# Fitting a minibinder to an acidic site on a TIM barrel

The chemical problem at this site is an abundance of carboxylates, mostly on loops, interspersed with tyrosine, tryptophan and histidine. A binder has to cover the rings while giving any acid it buries a partner in place of water. The target is a xylose isomerase domain TIM barrel protein from Halobacteria, and the binder is a helical miniprotein of 94 residues. All structures and binding outcomes here are computed, not measured.

Target sequence: MTSIGFQLYSLHAVDESLPTVIERVGETGFEGVEFAGLDDADVTSVDAALDQSEVAPAGAHVGLNEIEADAEGISETYRDLGCESVAVPWLDPEHFASREAVTETAGRLADAATLLANYGLDLHYHNHDQEFIELDGGPALEYLLDTTDDVGLQLDLGWAGAAGYEPLSFLETHADRIDLVHLKDYDAAAGETVEVGEGDLDIEATVELVRDLDFEWLVYEAEERPDSYETLDHAADIVTEYW

Starting binder: MSLEEAEKKVERKLDNIESLIRYIKRGKGKGSGDPSYDIYRAYQNVFRIIKENPGISDELRERAKAAFEELKSYAEENNVEVYGLEELEEQFSQ

In the starting model, the binder's first helix runs past target H12, E224 and R225, while its second meets target W90, D129, W159 and E192. Substitutions always refer to the binder.

## Trial 1: D34E/F92L

Binder D34, on the second helix, rests against target W90, uncomfortably near target D92. Binder F92, on the fourth helix, has no lasting contact. The bottom line on D34E/F92L is improved predicted binding, and both substitutions carry forward.

The binder repositions, and its S32 lets go of target Y9, H61 and E221. E34 keeps W90 and hydrogen-bonds to target H128, though it now neighbors the acidic E221 and E223. The longer reach may help, but L92, still away from the target, cannot be excluded as a contributor.

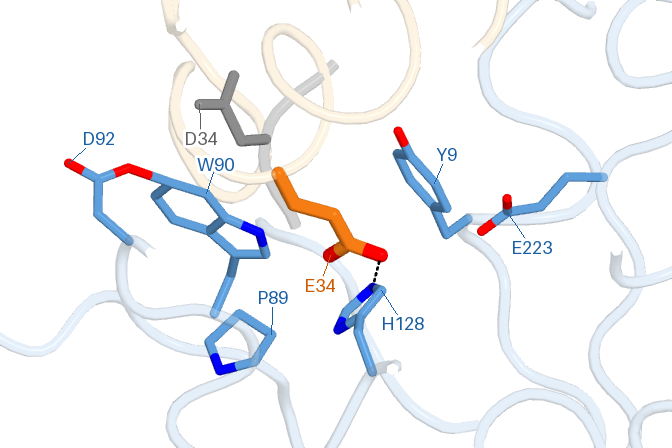
D34E beside target W90, D92 and H128, with the old side chain gray, the new one orange and target residues blue. Only one of the repeated predictions is pictured each time, with dashes for its possible hydrogen bonds; some don't hold up in repeat predictions, and the text doesn't count them.

## Trial 2: E34R

Binder E34 lies against target W90 and H128, close to two acids. Reversing its charge with E34R has no net effect on predicted binding, so glutamate stays.

Arginine forms salt bridges with target E221 and E223 and a hydrogen bond to H61. It also leaves W90 and approaches the positive K184, which may offset those gains.

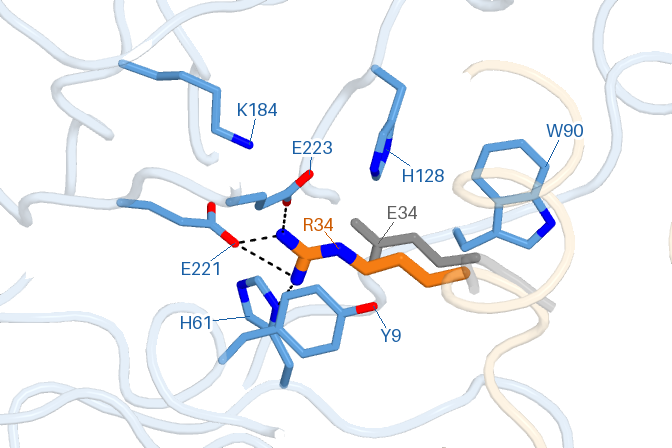
E34R among target H61, H128, K184, E221 and E223.

## Trial 3: E34L

E34L removes the carboxylate that hydrogen-bonds to target H128. The leucine variant is predicted to be comparable to the best design so far and is not kept.

Leucine nestles among target Y9, P89, W90 and H128. Nonpolar contact and relief from charge repulsion plausibly make up for the missing bond.

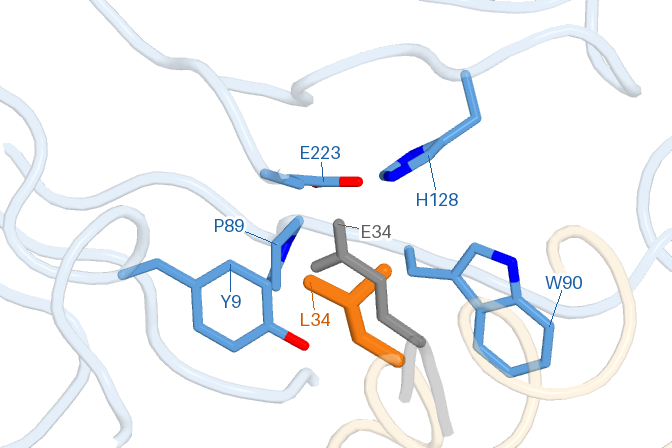
L34 from E34L with target Y9, P89, W90 and H128.

## Trial 4: G33Y

Binder G33, on the second helix, only grazes target W90. The calculation places G33Y below the best design so far, and glycine remains.

Tyrosine reaches target Y9 and P89 and hydrogen-bonds to H128. These additions do not explain the loss, although fitting a ring where there was no side chain may strain the interface.

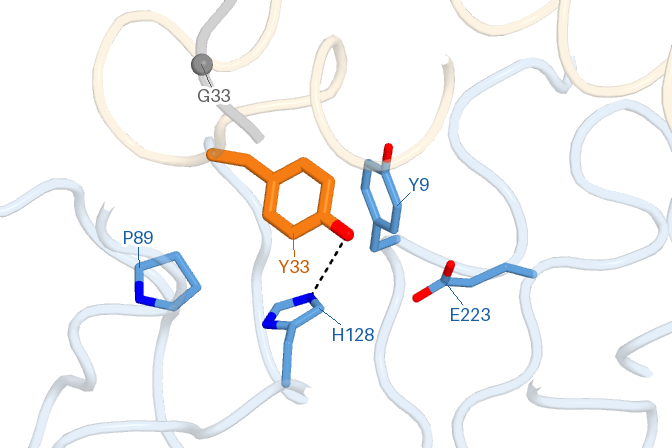
G33Y near target Y9, P89 and H128, with the old binder superimposed on the new pose.

## Trial 5: Y37H

Binder Y37, a turn further along, leans on target W90 and hydrogen-bonds to D129. Y37H is predicted to underperform the best design so far and is dropped.

Histidine keeps W90 but bonds to target D92 instead. Its shorter side chain probably cannot span the distance to D129 as tyrosine does.

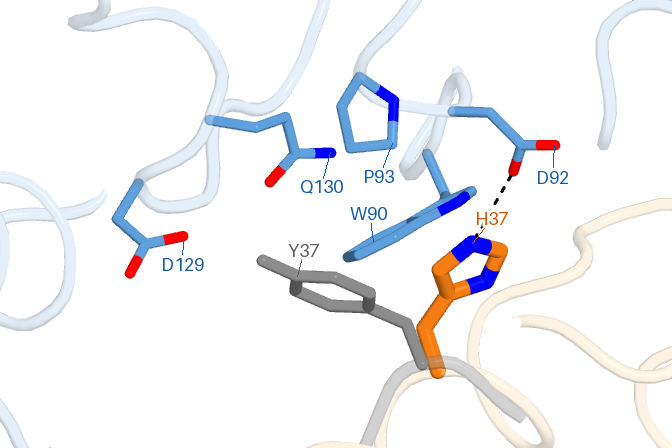
Y37H with target W90, D92 and D129.

## Trial 6: E34K

E34K puts a flexible cation in place of the glutamate that meets target W90 and H128. The variant shows unchanged predicted binding, and E34 is retained.

Lysine keeps both rings and the H128 hydrogen bond, and pairs with target E223, but it too approaches K184. With acidic, basic and nonpolar residues faring alike, filling this space seems to matter more than charge.

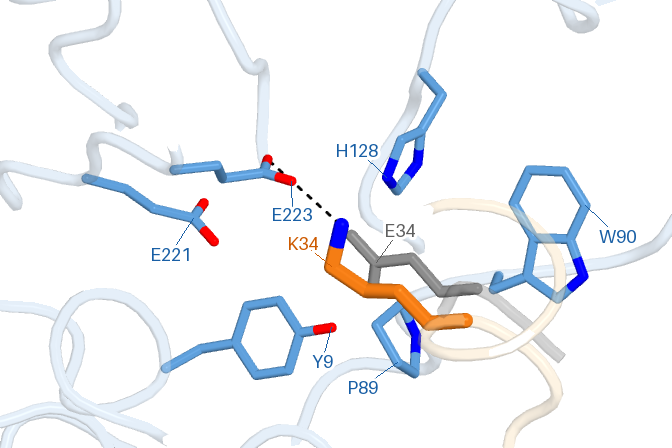
E34K beside target W90, H128, E221 and E223.

## Trial 7: R41K

Binder R41, on the second helix, forms a salt bridge with target D129, lies against W159 and hydrogen-bonds to the G191 backbone. The verdict on R41K is a large improvement in predicted binding, making this the best design so far.

Lysine preserves the D129 and W159 contacts and gives up G191. Meanwhile, binder Y37 gains a hydrogen bond to target Q130, binder R48 meets target A190, and binder E34 moves clear of target E223. The slimmer cation may let the whole helix seat better.

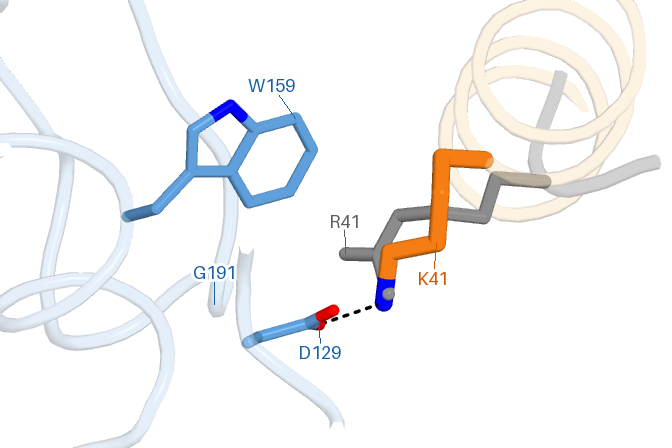
R41K with target D129, W159 and G191.

## Trial 8: R12G

Binder R12, on the first helix, brushes target E224 and R225. Removing its side chain with R12G impairs predicted binding, so arginine stays.

Glycine makes no persistent contact, and binder E34 loses target H128. Glycine favors helices poorly, so the cost may lie in a less stable helix rather than in the slight contacts removed.

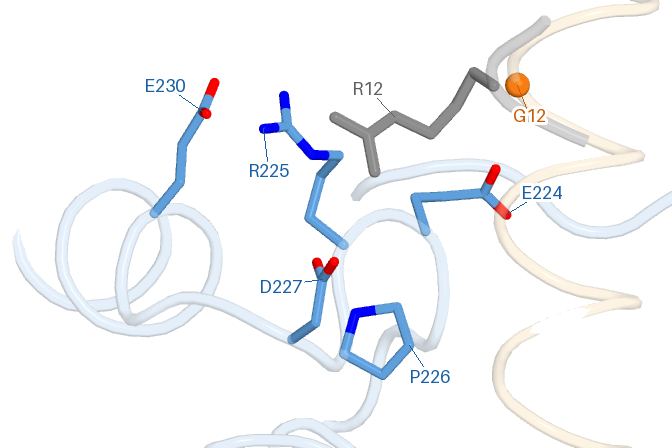
R12G near target E224, R225 and P226.

## Trial 9: D38H

Binder D38, on the second helix, hydrogen-bonds to target Y9. With D38H, the binder is predicted to be stronger than the best design so far, and the substitution is adopted.

Histidine keeps that bond, lays its ring against Y9 and adds a hydrogen bond to target H128. Binder N16 also picks up the target E224 backbone. Linking two target rings while removing an acid near E223 is a likely source of the gain.

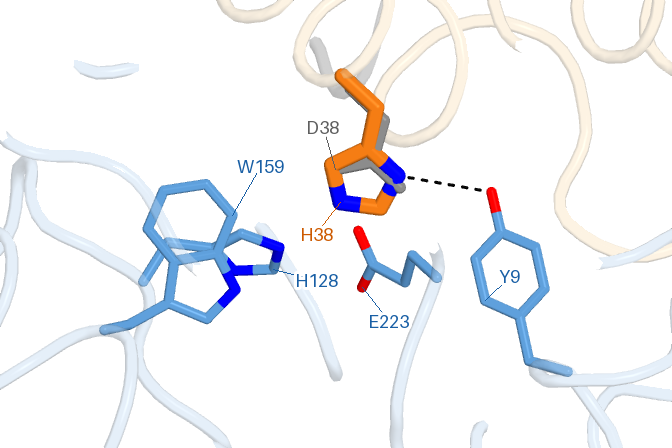
D38H among target Y9, H128, W159 and E223.

## Trial 10: N16V

Binder N16, on the first helix, touches target E224 and hydrogen-bonds to its backbone. N16V comes out level with the best design so far in the prediction and is set aside.

Valine still touches E224 but cannot make the bond, which suggests that the bond is worth little.

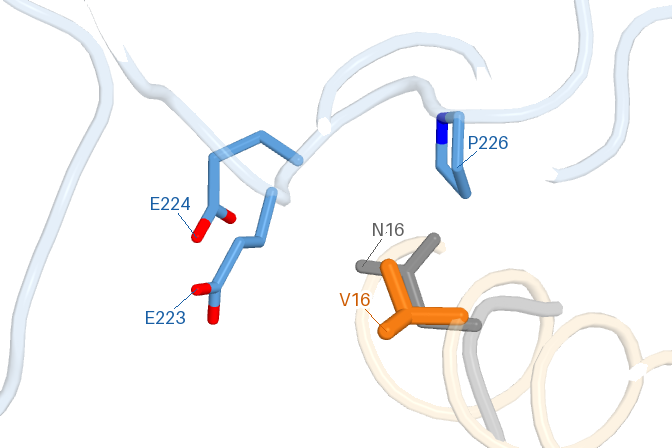
N16V beside target E223, E224 and P226.

## Trial 11: N45R

Binder N45, on the second helix, sits against target E192 and hydrogen-bonds to it. N45R is expected to perform like the best design so far, so asparagine remains.

Arginine makes a salt bridge with E192, while binder N16 loses its backbone bond. Binder K13 already pairs with that acid in the starting model, so another cation may add little.

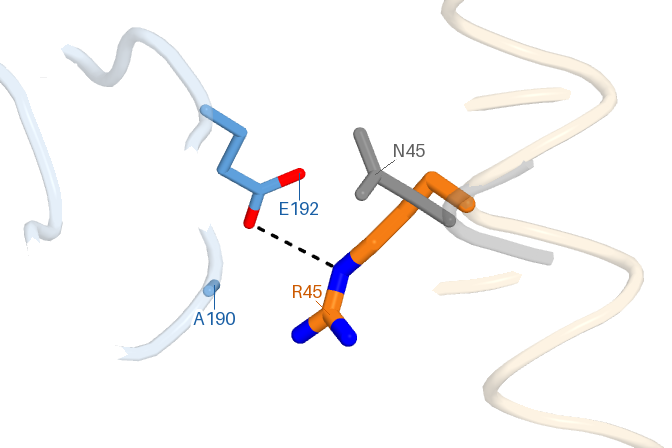
N45R with target A190 and E192.

## Trial 12: N16V/S19A

Binder N16 bonds to the target E224 backbone, and binder S19, a turn away, lightly touches target H12, A13 and P226. The N16V/S19A variant shows no change in predicted binding, and neither substitution is kept.

Valine behaves as before, and alanine makes the same glancing contacts as serine. The hydroxyl appears dispensable.

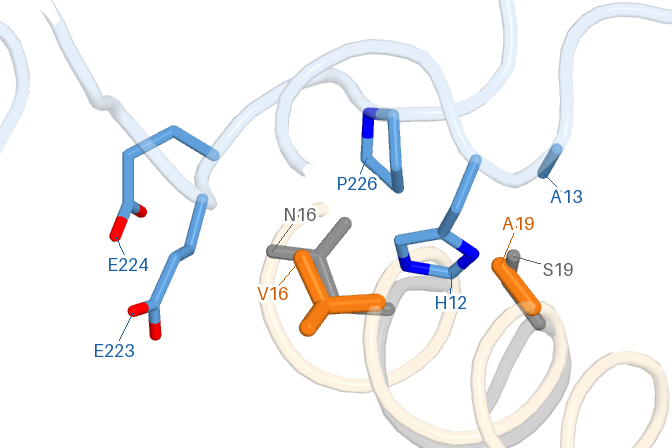
N16V/S19A near target H12, A13, E224 and P226.

## Trial 13: R26K/H38D

Binder R26, on the first helix, hydrogen-bonds to the target H12 backbone, while binder H38 links target Y9 and H128. The result for R26K/H38D is poorer predicted binding, and the pair is discarded.

K26 disengages. D38 keeps its bond to Y9 but loses H128 and brings negative charge near target E223. That agrees with trial 9, although the lysine's share of the loss is unknown.

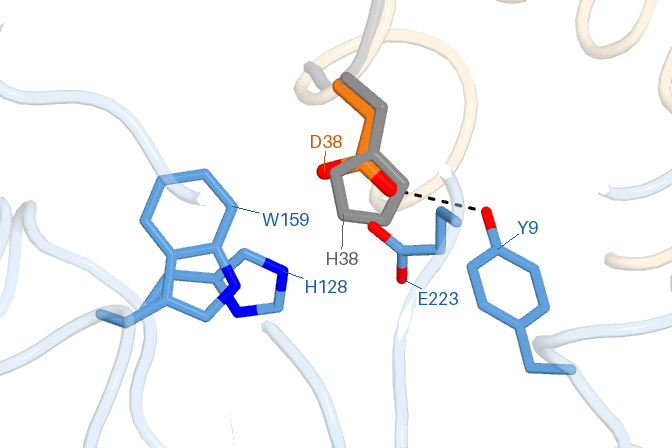
H38D with target Y9, H128 and E223.

## Trial 14: E62A/E81Y

Neither binder E62, on the third helix, nor binder E81, in a loop, engages the target consistently. E62A/E81Y has no net effect on predicted binding and is not carried forward.

A62 stays out of the interface, while Y81 reaches target D92 with a hydrogen bond.

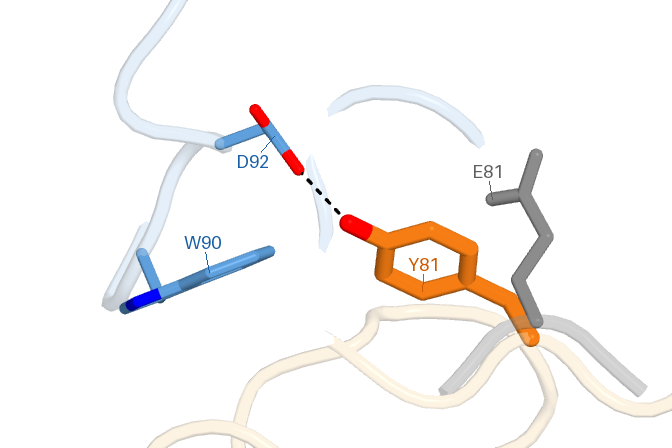
E81Y near target W90 and D92.

## Trial 15: E81Y

Here E81Y alone replaces the unengaged loop glutamate. The variant is predicted to match the best design so far, and E81 stays.

The bond to target D92 reappears, perhaps merely replacing one to water. Comparison with trial 14 suggests that E62A is also neutral.

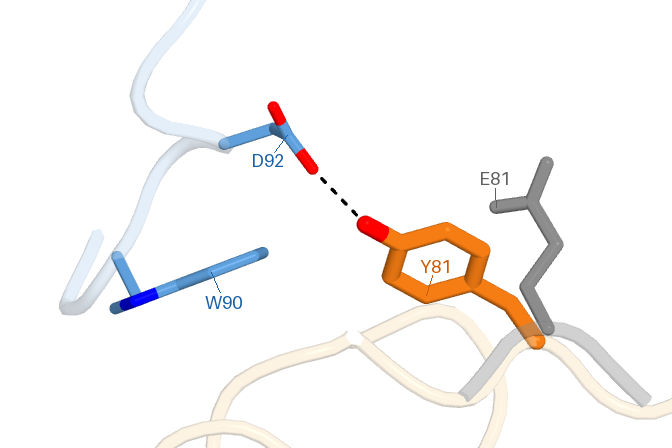
E81Y alone, with target W90 and D92.

## Trial 16: Y23Q/E34Q

Binder Y23, on the first helix, covers target Y9 and H12, while binder E34 meets target P89, W90 and H128. The calculation puts Y23Q/E34Q far below the best design so far, and both are rejected.

Q23 still touches both rings and bonds to Y9. Q34 keeps W90 and the H128 bond but leaves P89, and binder Y37 loses target H128. The earlier tolerance at position 34 makes me suspect the missing tyrosine ring, but neither substitution is tested alone.

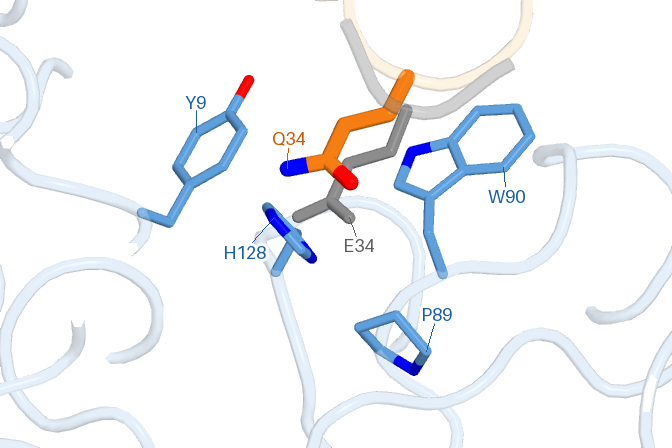
E34Q among target Y9, P89, W90 and H128.

## Trial 17: K30R

Binder K30, in the loop between the first two helices, lies along target Y9 and H61 and hydrogen-bonds to H61. K30R is predicted to do worse than the best design so far, so lysine stays.

Arginine makes the same contacts. Binder N16 loses its backbone bond, but that proved harmless earlier, so the contacts leave this result unexplained.

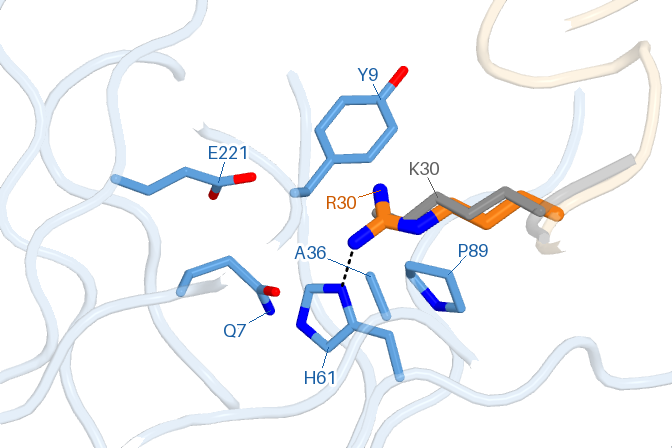
K30R beside target Y9, H61 and E221.

## Trial 18: N45H

N45H replaces the amide that hydrogen-bonds to target E192 with a ring. Predicted binding is unchanged, and N45 is retained.

Histidine keeps both the contact and the bond, while the N16 backbone bond again lapses. Several polar side chains seem to serve E192 equally well.

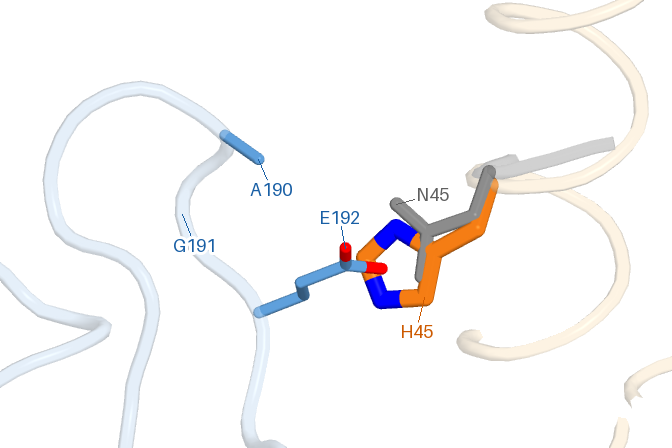
N45H with target A190, G191 and E192.

## The final design and what the target wants

The best design overall is that of trial 9, carrying D34E/D38H/R41K/F92L. It is predicted to bind far better than the start, with a confidently modelled interface.

Final binder: MSLEEAEKKVERKLDNIESLIRYIKRGKGKGSGEPSYHIYKAYQNVFRIIKENPGISDELRERAKAAFEELKSYAEENNVEVYGLEELEEQLSQ

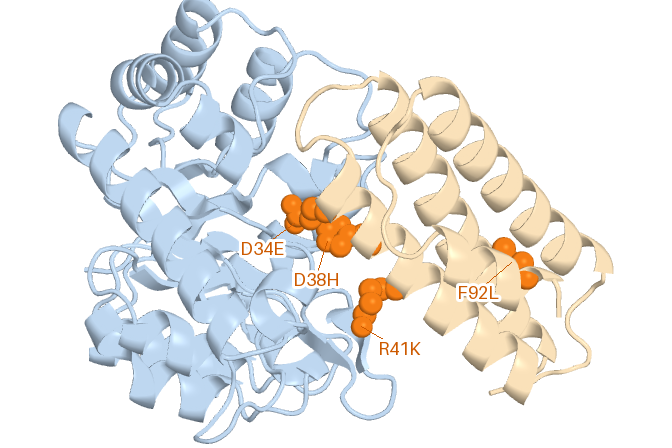
The final complex, with the target pale blue, the binder pale orange and side chains that differ from the start as orange spheres.

The predictions favor an interface built on the binder's second helix. They prefer lysine to arginine at 41, against target D129 and W159, and histidine to aspartate at 38, linking target Y9 and H128. Tyrosine at 37 spans target W90, D129 and Q130. Position 34 accepts glutamate, arginine, lysine or leucine near target H128, and 45 accepts several polar partners for target E192.

Around this core, the models favor keeping binder K30 against target H61 and, less certainly, binder Y23 over target Y9 and H12. They argue against tyrosine at 33, histidine at 37, glycine at 12 and an acid at 38. Extra salt bridges and peripheral hydrogen bonds bring no predicted gain by themselves. Acidic as this site is, it appears to reward well-fitted side chains more than added positive charge.